An arginine on a helix, next to a leucine, marked the site addressed by this antibody Fv. The target was a DUF177 domain-containing protein from Actinomycetota, possibly a single domain of it. All structures and binding effects described here were computed rather than measured, and may be mistaken.

Target sequence: MRTPERNHGLRIVVSDLLRRPGSQRDEERQAFFDDVAITGSAVGPGDPVRLALHLESVNDGIILTGQATATWTGECRRCLRPVTGILSADLLEVFEPHPAEGETQLLEGAHIDVEPVAREAALLGLPLAPLCRADCPGLCPTCGVDLSDGTCSCAPEVVDHRWAALDELR

Starting heavy and light chains: VH: QVQLVQSGAEVKKPGSSVKVSCKASGYNLDDFVANWVRQAPGQGLEWIGQIDAEDGETNYNAKFQGRVTITVDKSTTTAYMELSSLRSEDTAVYFCAGADKEEDPLLLEYWGQGTTVTVSS VL: DIQMTQSPSSLSASVGDRVTITCKASQDISNDLAWYQQKPGKAPKFLIYYARFPHWGVPDRFSGSGSGTDFTLTISSLQPEDFATYFCQQLKSRPVTFGQGTKLEIK

This is the structural model for those sequences.
């Protein structure tokens, strides 16, 4: 898979850290993706996933901590208006020569690749079903009017008590 | 994938010169540092020198200074080592070894298959 | 120049044995050491860098330790394919120098 030109530098050289156990370094990177999207929201290909990274050398590898942040866009789950927000995800990754599948990352020679870390953090941070506001009334199920803009004369739908309670729990 | 492929075996007379080639593939040329190492029969490894493929800067082992010339042709991604005034003690297998200068120019990560040079009277 | 001295020069061992090979530098080289494996008629194969990190694809039975002037390569359970000569290399300064090699033979 070809790395986009703007993702230059996501393979971080750590030879200086590997030479000196206990040494530390802070790094900042940004990444762009065209595949960070879920049903309800996405990070656009022009919007960076920003990484604030702290790298610490230990005897058997590199510990990465820090934060990933990005602007996401989506549609309100009730009224379908465009919404945006900021995602923020804490990072904790261990890079080692013989990684445990699904738990630790490959230390590839004297490099660590933080592109997969950034992608996963952004995907996990995206809201599944965002709201434009917590109390959005949504659309009338009969006429489709946006209930935050006005009223309608459609007869109220008879609502099971269980459904009304779920709506209040949002 | 990085690969280093060397030219074939050579038989030379004392006093002559030999030029060994090492074609690199899979490297970023701007980061490639070609190293030359030889191994006499039954002996250990001896570093001859290196060249930075980006700017052509060379570093030679003082033992070979004045007899060795290391060059690189960027257009073919090929490094060359020329050793002159050959003597019988220059009989060895000559290896090229590649380093990435962004990691460490002395870390000899990838090796060619070796080129046997025999100097006989 | 930094001199690298390996011991032993050769050793014999059986499949399954734990083997240790040592390398001593003539001056402090910190953690700047690599290990190589060389089979007869082949180029050296890169094993360990910065004294302790295995290269990609190197089996878990290979480990390196040490710092300063004294370094050790350990093979925890010897396999038939481990018959080879092993070299250390200092990474501290030019000229690059190697240990003289340790030949590992199977009994």
């Amino acid at each position: 898979m070809r790395t986009p030109e703007r993702n230059h530098g996501l393979r971080i050289v750590v030879s200086d850290l590997l030479r000196r156990p206990g040494s530390q370094r802070d790094e900042e990177r940004q990444a762009f993706f065209d595949d960070v999207a879920i049903t309800g929201s996405a990070v656009g290909p022009g919007d960076p996933v920003r990484l604030a990274l702290h790298l610490e050398s230990v005897n058997d590898g590199i510990i990465l901590t820090g934060q990933a942040t990005a602007t996401w866009t989506g549609e309100c789950r009730r009224c379908l208006r465009p919404v945006t927000g900021i995602l923020s995800a804490d990072l904790l990754e261990v890079f080692e020569p013989h990684p445990a599948e699904g738990e630790t990352q490959l230390l590839e020679g004297a490099h660590i690749d933080v592109e997969p870390v950034a992608r996963e953090a952004a995907l996990l941070g995206l809201p599944l079903a965002p709201l434009c506001r917590a109390d959005c009334p949504g659309l009338c199920p009969t006429c489709g009017v946006d209930l935050s803009d006005g009223t309608c004369s459609c007869a109220p739908e008879v609502v099971d008590h269980r459904w009304a309670a779920l709506d209040e729990l949002r | 994938q990085v690969q280093l492929v060397q030219s074939g075996a050579e038989v030379k007379k004392p006093g002559s010169s030999v030029k060994v080639s090492c074609k690199a593939s899979g490297y970023n040329l701007d980061d490639f540092v070609a190293n030359w190492v030889r191994q006499a029969p039954g002996q250990g490894l001896e570093w001859i020198g290196q060249i930075d493929a980006e700017d052509g800067e060379t570093n030679y082992n003082a033992k070979f200074q004045g007899r060795v010339t290391i060059t690189v042709d960027k257009s073919t991604t090929t490094a060359y080592m020329e050793l002159s005034s050959l003597r019988s003690e220059d009989t060895a297998v000559y290896f090229c070894a590649g380093a990435d200068k962004e990691e460490d120019p002395l870390l000899l990560e990838y090796w060619g298959q070796g080129t046997t040079v025999t100097v006989s009277s | 120049d930094i001199q690298m001295t390996q011991s032993p020069s050769s050793l014999s061992a059986s499949v399954g044995d734990r083997v240790t090979i040592t390398c001593k530098a003539s001056q402090d080289i910190s953690n700047d050491l690599a290990w190589y494996q060389q089979k007869p008629g082949k180029a050296p194969k890169f094993l360990i860098y910065y004294a302790r990190f295995p290269h990609w694809g190197v089996p878990d039975r290979f480990s390196g330790s040490g710092s300063g002037t004294d370094f050790t390569l350990t093979i925890s359970s010897l396999q038939p394919e481990d018959f080879a000569t092993y070299f250390c290399q200092q990474l501290k300064s030019r000229p690059v120098t190697f240990g003289q090699g340790t030949k590992l033979e199977i009994k």

Residues are numbered sequentially along each chain, not by an antibody convention. The arginine was target R19, and it formed salt bridges with light D32 and heavy D104. Light Y50 lay against target S15, L18 and R19, while light F53 reached from L18 to the neighbouring loops. Each step was compared with the parent sequence, meaning the best design up to that point.

## Step 1: light S30D and F53Q

After light S30D and F53Q, the binder showed a predicted loss in affinity relative to the parent sequence. Light S30, in CDR-L1, had made no stable contact, whereas light F53, in CDR-L2, had packed against target L18, N59, D60 and L107. The variant could not be placed reliably on the target. Trading a ring for a flexible amide between two leucines was a plausible cause, but this step could not separate the swaps. Neither was kept.

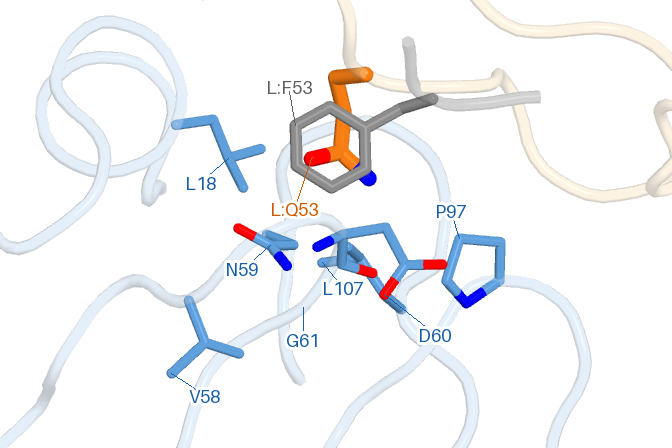
Light F53Q near target L18, N59, D60 and L107, with the old side chain in gray, the new one in orange and target residues in blue. Each close-up shows one of several predicted models, with close polar atoms joined by dashes; a bond that most other predictions lack is treated as absent in the text.

## Step 2: light F53W

Light F53W was expected to leave the complex about as strong as before. The larger indole added packing against target G61 and P97, gave up N59, and formed a hydrogen bond to the backbone of L18. Light Y49 also gained contact with target L18 and A110. However, light R52 lost its own bond to that backbone and its packing on target P21, and light P54 left target H98. Gains and losses apparently cancelled, and the parent sequence stood.

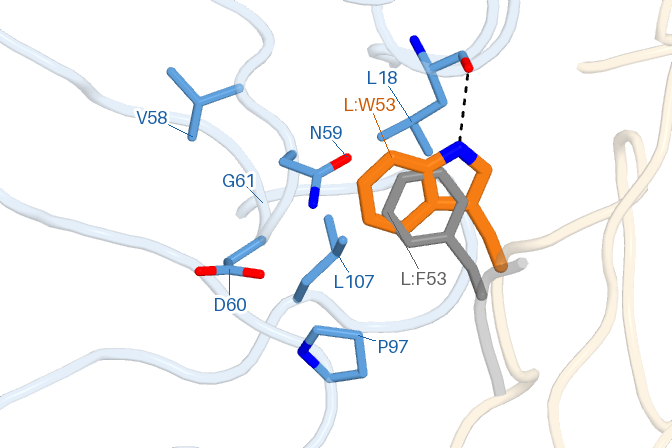
Light F53W among target L18, N59, D60, G61, P97 and L107.

## Step 3: light Y49F

The sequence containing light Y49F was predicted to bind more tightly. This framework tyrosine had packed on target G109 and hydrogen-bonded to its backbone. Phenylalanine gave up that bond but packed against L18, G109 and A110, a largely nonpolar patch that probably suited a ring without a hydroxyl. Elsewhere, light W56 gained contact with target E108, light R52 lost its bond to the L18 backbone, and light P54 and D60 lost their packing and hydrogen bond, respectively, with target H98. The swap was carried forward.

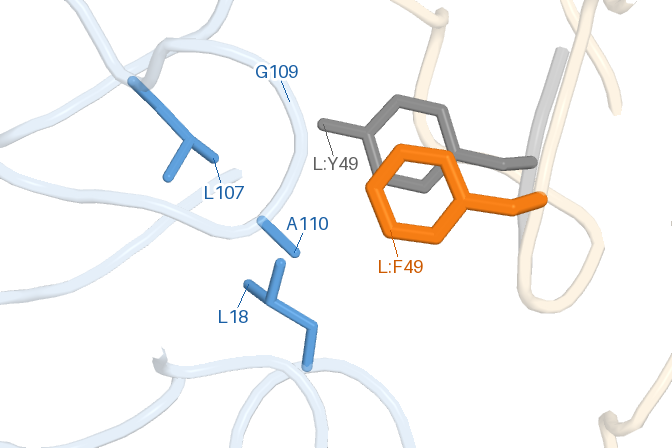
Light Y49F beside target L18, G109 and A110.

## Step 4: heavy E103Q and light Y50F

With heavy E103Q and light Y50F, computed affinity stayed roughly level with the parent sequence. In CDR-H3, glutamine preserved the backbone hydrogen bond to target S15 and the packing on H111, but lost the hydrogen bond to H111 and exchanged V13 for A110. Light F50 covered target S15, L18 and R19 just as tyrosine had, and light R52 regained its bond to the L18 backbone. Neither the charge nor the hydroxyl appeared essential, although opposing effects could have been hidden. The pair was not retained.

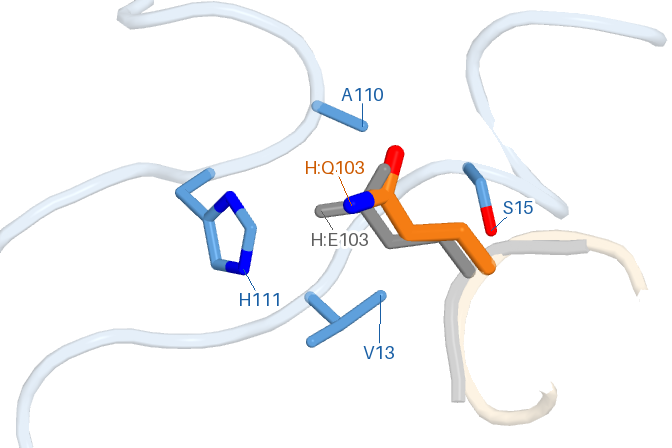
Heavy E103Q near target V13, S15, A110 and H111.

## Step 5: light D32F

Light D32F was expected to weaken the complex severely. The CDR-L1 aspartate had formed a salt bridge with target R19, and without it no dependable binding arrangement emerged. A phenyl ring can stack against arginine, but it supplies neither a countercharge nor a carboxylate's hydrogen bonds, which this position seemed to need. Aspartate stayed.

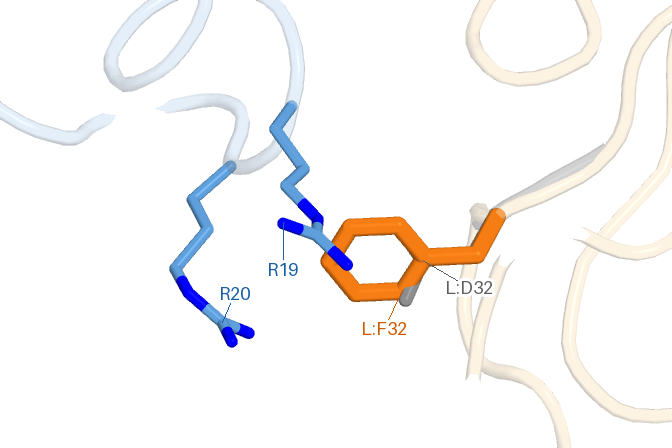
Light D32F near target R19 and R20, with the variant laid onto the earlier design's pose.

## Step 6: light F53W

The sequence containing light F53W, now alongside light F49, bound more tightly in the model. Phenylalanine at 53 had contacted target L18, D60 and L107. Tryptophan kept these, extended to G61 and P97, and hydrogen-bonded to the L18 backbone.

The same swap had been neutral in step 2, where it came with losses at light R52 and P54. Here the parent sequence already lacked the R52 bond to L18 and the P54 contact with H98, so the new contacts may have counted as a net addition. Light W53 was carried forward.

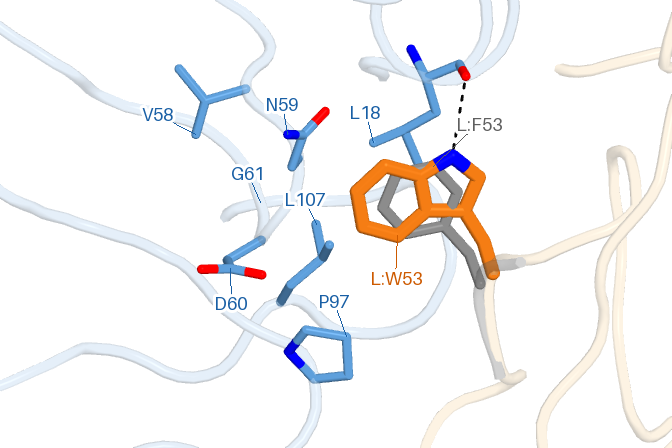
Light F53W with target L18, D60, G61, P97 and L107.

## Step 7: heavy E103L and light Y50E

After heavy E103L and light Y50E, predicted affinity fell far below that of the parent sequence. Heavy E103 had packed on target V13 and H111 and formed hydrogen bonds with S15 and H111. Leucine offered no side-chain hydrogen bonding, while glutamate at light 50 removed the ring covering S15, L18 and R19. The variant had no well-defined placement, and either swap could have been responsible. Both were discarded.

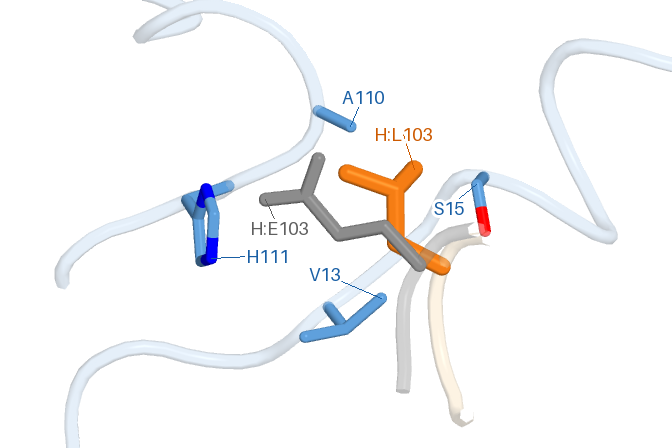
Heavy E103L beside target V13, S15, A110 and H111.

## Step 8: light F49I

Light F49I was expected to weaken the complex. Phenylalanine had rested on target L18, G109 and A110, but isoleucine made no lasting contact with the target. Hydrophobicity alone was evidently insufficient, since the shorter, branched side chain probably lacked the ring's reach and flat face. Light F49 remained.

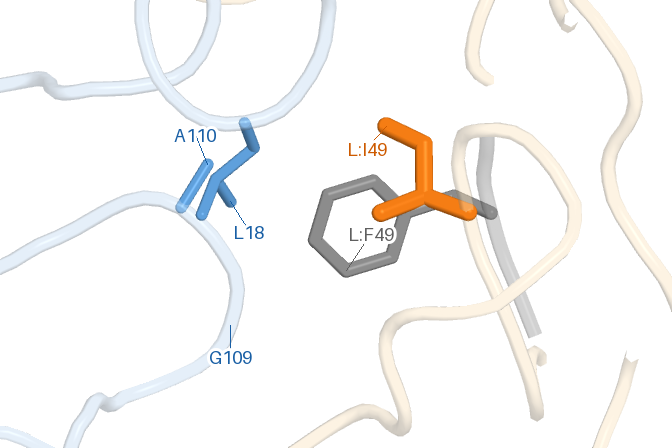
Light F49I near target L18, G109 and A110.

## Step 9: light W53Y

The sequence containing light W53Y was modelled as binding far more loosely. Tyrosine retained only the packing on target L18, losing the backbone hydrogen bond and the contacts with D60, G61, P97 and L107. Ring size alone could not explain this, because phenylalanine had reached D60 and L107. The hydroxyl may have fitted poorly at the ring's tip, a different position from the indole NH. Tryptophan stayed.

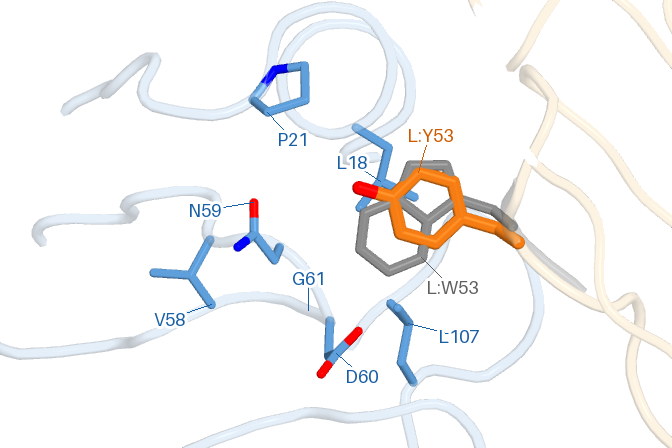
Light W53Y among target L18, D60, G61 and L107.

## Step 10: heavy D104P and light Y50E

Heavy D104P with light Y50E brought a large predicted loss in affinity. By now heavy D104 only grazed target R19, so little direct contact was at stake, though proline could have distorted CDR-H3. Light Y50E again removed the ring from target S15, L18 and R19, and no credible complex was obtained. Its presence here and in step 7 cast suspicion on it without isolating it. Neither swap was kept.

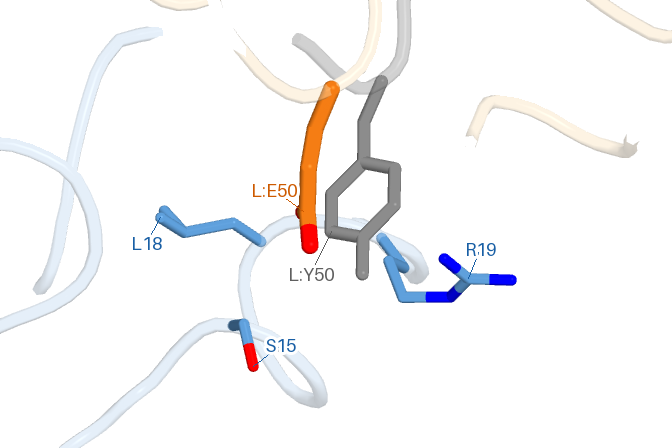
Light Y50E beside target S15, L18 and R19.

## Step 11: light Y50D

Light Y50D alone was expected to weaken the complex greatly. The tyrosine had packed on target S15, L18 and R19, and the aspartate variant found no convincing position on the target. An acid near arginine might have seemed attractive, but R19 already had light D32 as a partner. Position 50 more likely served to cover the helix with a broad ring, consistent with phenylalanine's retention of those contacts in step 4. Tyrosine remained.

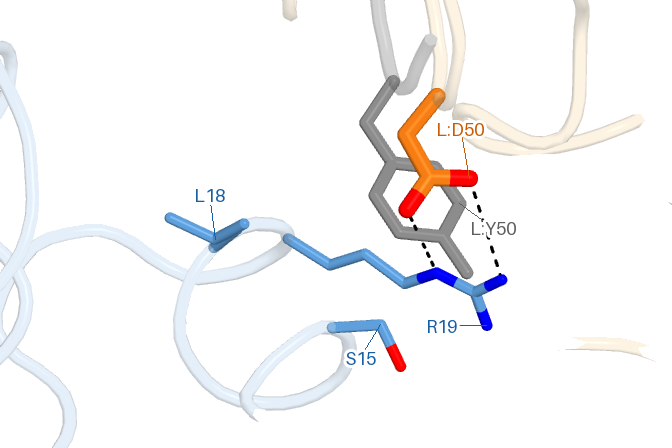
Light Y50D near target S15, L18 and R19.

## Step 12: light H55Y

The sequence containing light H55Y was predicted to bind about as tightly as the parent sequence. Histidine in CDR-L2 had only brushed target G109. Tyrosine packed against it, and light P54 recovered contact with target H98. These additions brought no clear benefit, for reasons the contacts did not reveal, and the swap was left out.

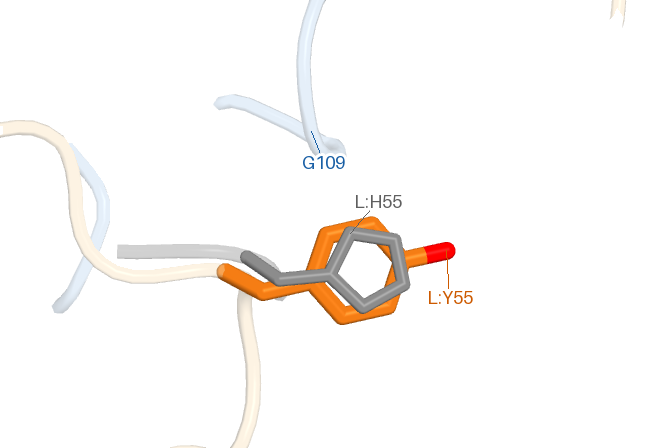
Light H55Y next to target G109.

## Step 13: light D32L and Y50G

After light D32L and Y50G, the binder showed a steep loss in computed affinity. Leucine removed the salt bridge to target R19, and glycine removed the side chain covering S15, L18 and R19. The variant could not be positioned with any certainty. The individual costs were unresolved, but the result agreed with steps 5 and 11, where each position had been changed alone. Both swaps were dropped.

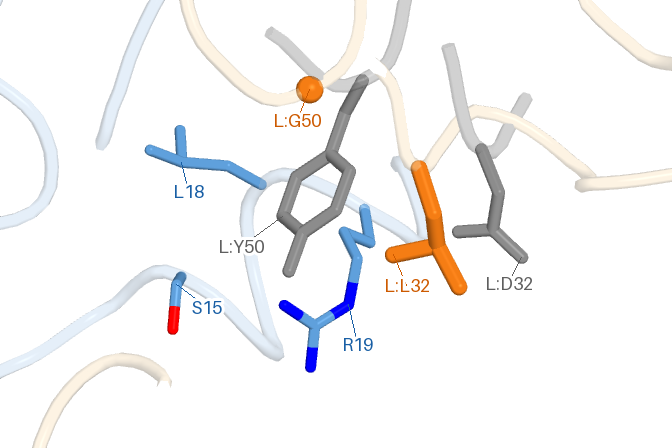
Light Y50G and D32L around target S15, L18 and R19.

## Step 14: light S30D and W56P

Light S30D and W56P together were expected to strengthen the complex. Neither serine nor aspartate at light 30 made a stable target contact. Light W56 had packed on target E108, whereas proline touched both E108 and G109. Its compact ring may have sat closer to that loop or stiffened CDR-L2, although a longer-range electrostatic contribution from the aspartate could not be excluded. Both swaps were carried forward. The tolerance of S30D here also pointed to F53Q as the likelier liability in step 1.

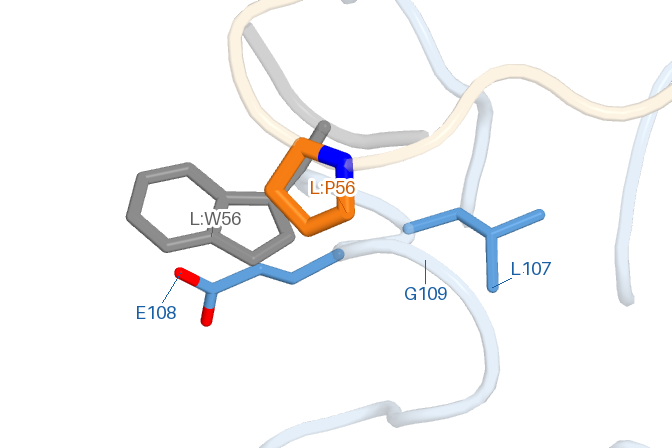
Light W56P beside target L107, E108 and G109.

## The resulting design

The best design overall came from step 14 and carried light S30D, Y49F, F53W and W56P, with the heavy chain unchanged. It was predicted to bind far better than the starting design, with moderate confidence in the modelled interface.

Final sequence: VH: QVQLVQSGAEVKKPGSSVKVSCKASGYNLDDFVANWVRQAPGQGLEWIGQIDAEDGETNYNAKFQGRVTITVDKSTTTAYMELSSLRSEDTAVYFCAGADKEEDPLLLEYWGQGTTVTVSS VL: DIQMTQSPSSLSASVGDRVTITCKASQDIDNDLAWYQQKPGKAPKFLIFYARWPHPGVPDRFSGSGSGTDFTLTISSLQPEDFATYFCQQLKSRPVTFGQGTKLEIK

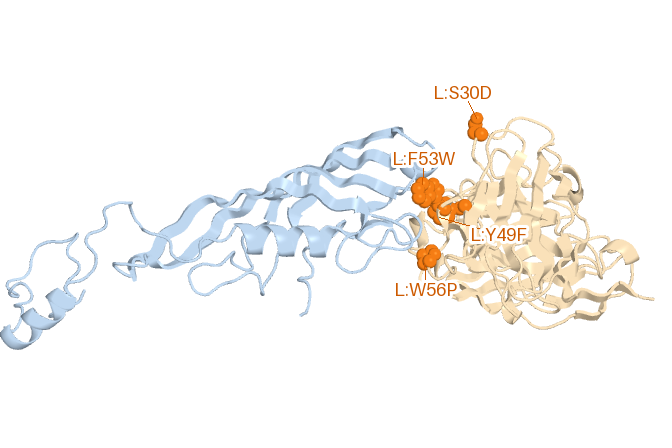
The whole final complex, with the target in pale blue, the binder in pale orange and side chains that differ from the start as orange spheres.

## What the target asked of a binder

The predictions favored an aspartate at light 32 to pair with target R19, and three aromatic side chains around target L18. Phenylalanine at light 49 bridged to G109 and A110. Tyrosine, or possibly phenylalanine, at light 50 covered the helix. Tryptophan at light 53 combined broad packing with a backbone hydrogen bond, and its advantage appeared only alongside light F49.

Beyond this core, heavy E103 engaged target S15 and H111, with glutamine tolerated in a paired swap. Proline at light 56 and aspartate at light 30 were favored as a pair. The predictions argued against nonpolar residues at light 32, isoleucine at 49, acids or glycine at 50, and tyrosine or probably glutamine at 53. Heavy E103L and D104P remained uncertain, since each had been tried only with light Y50E.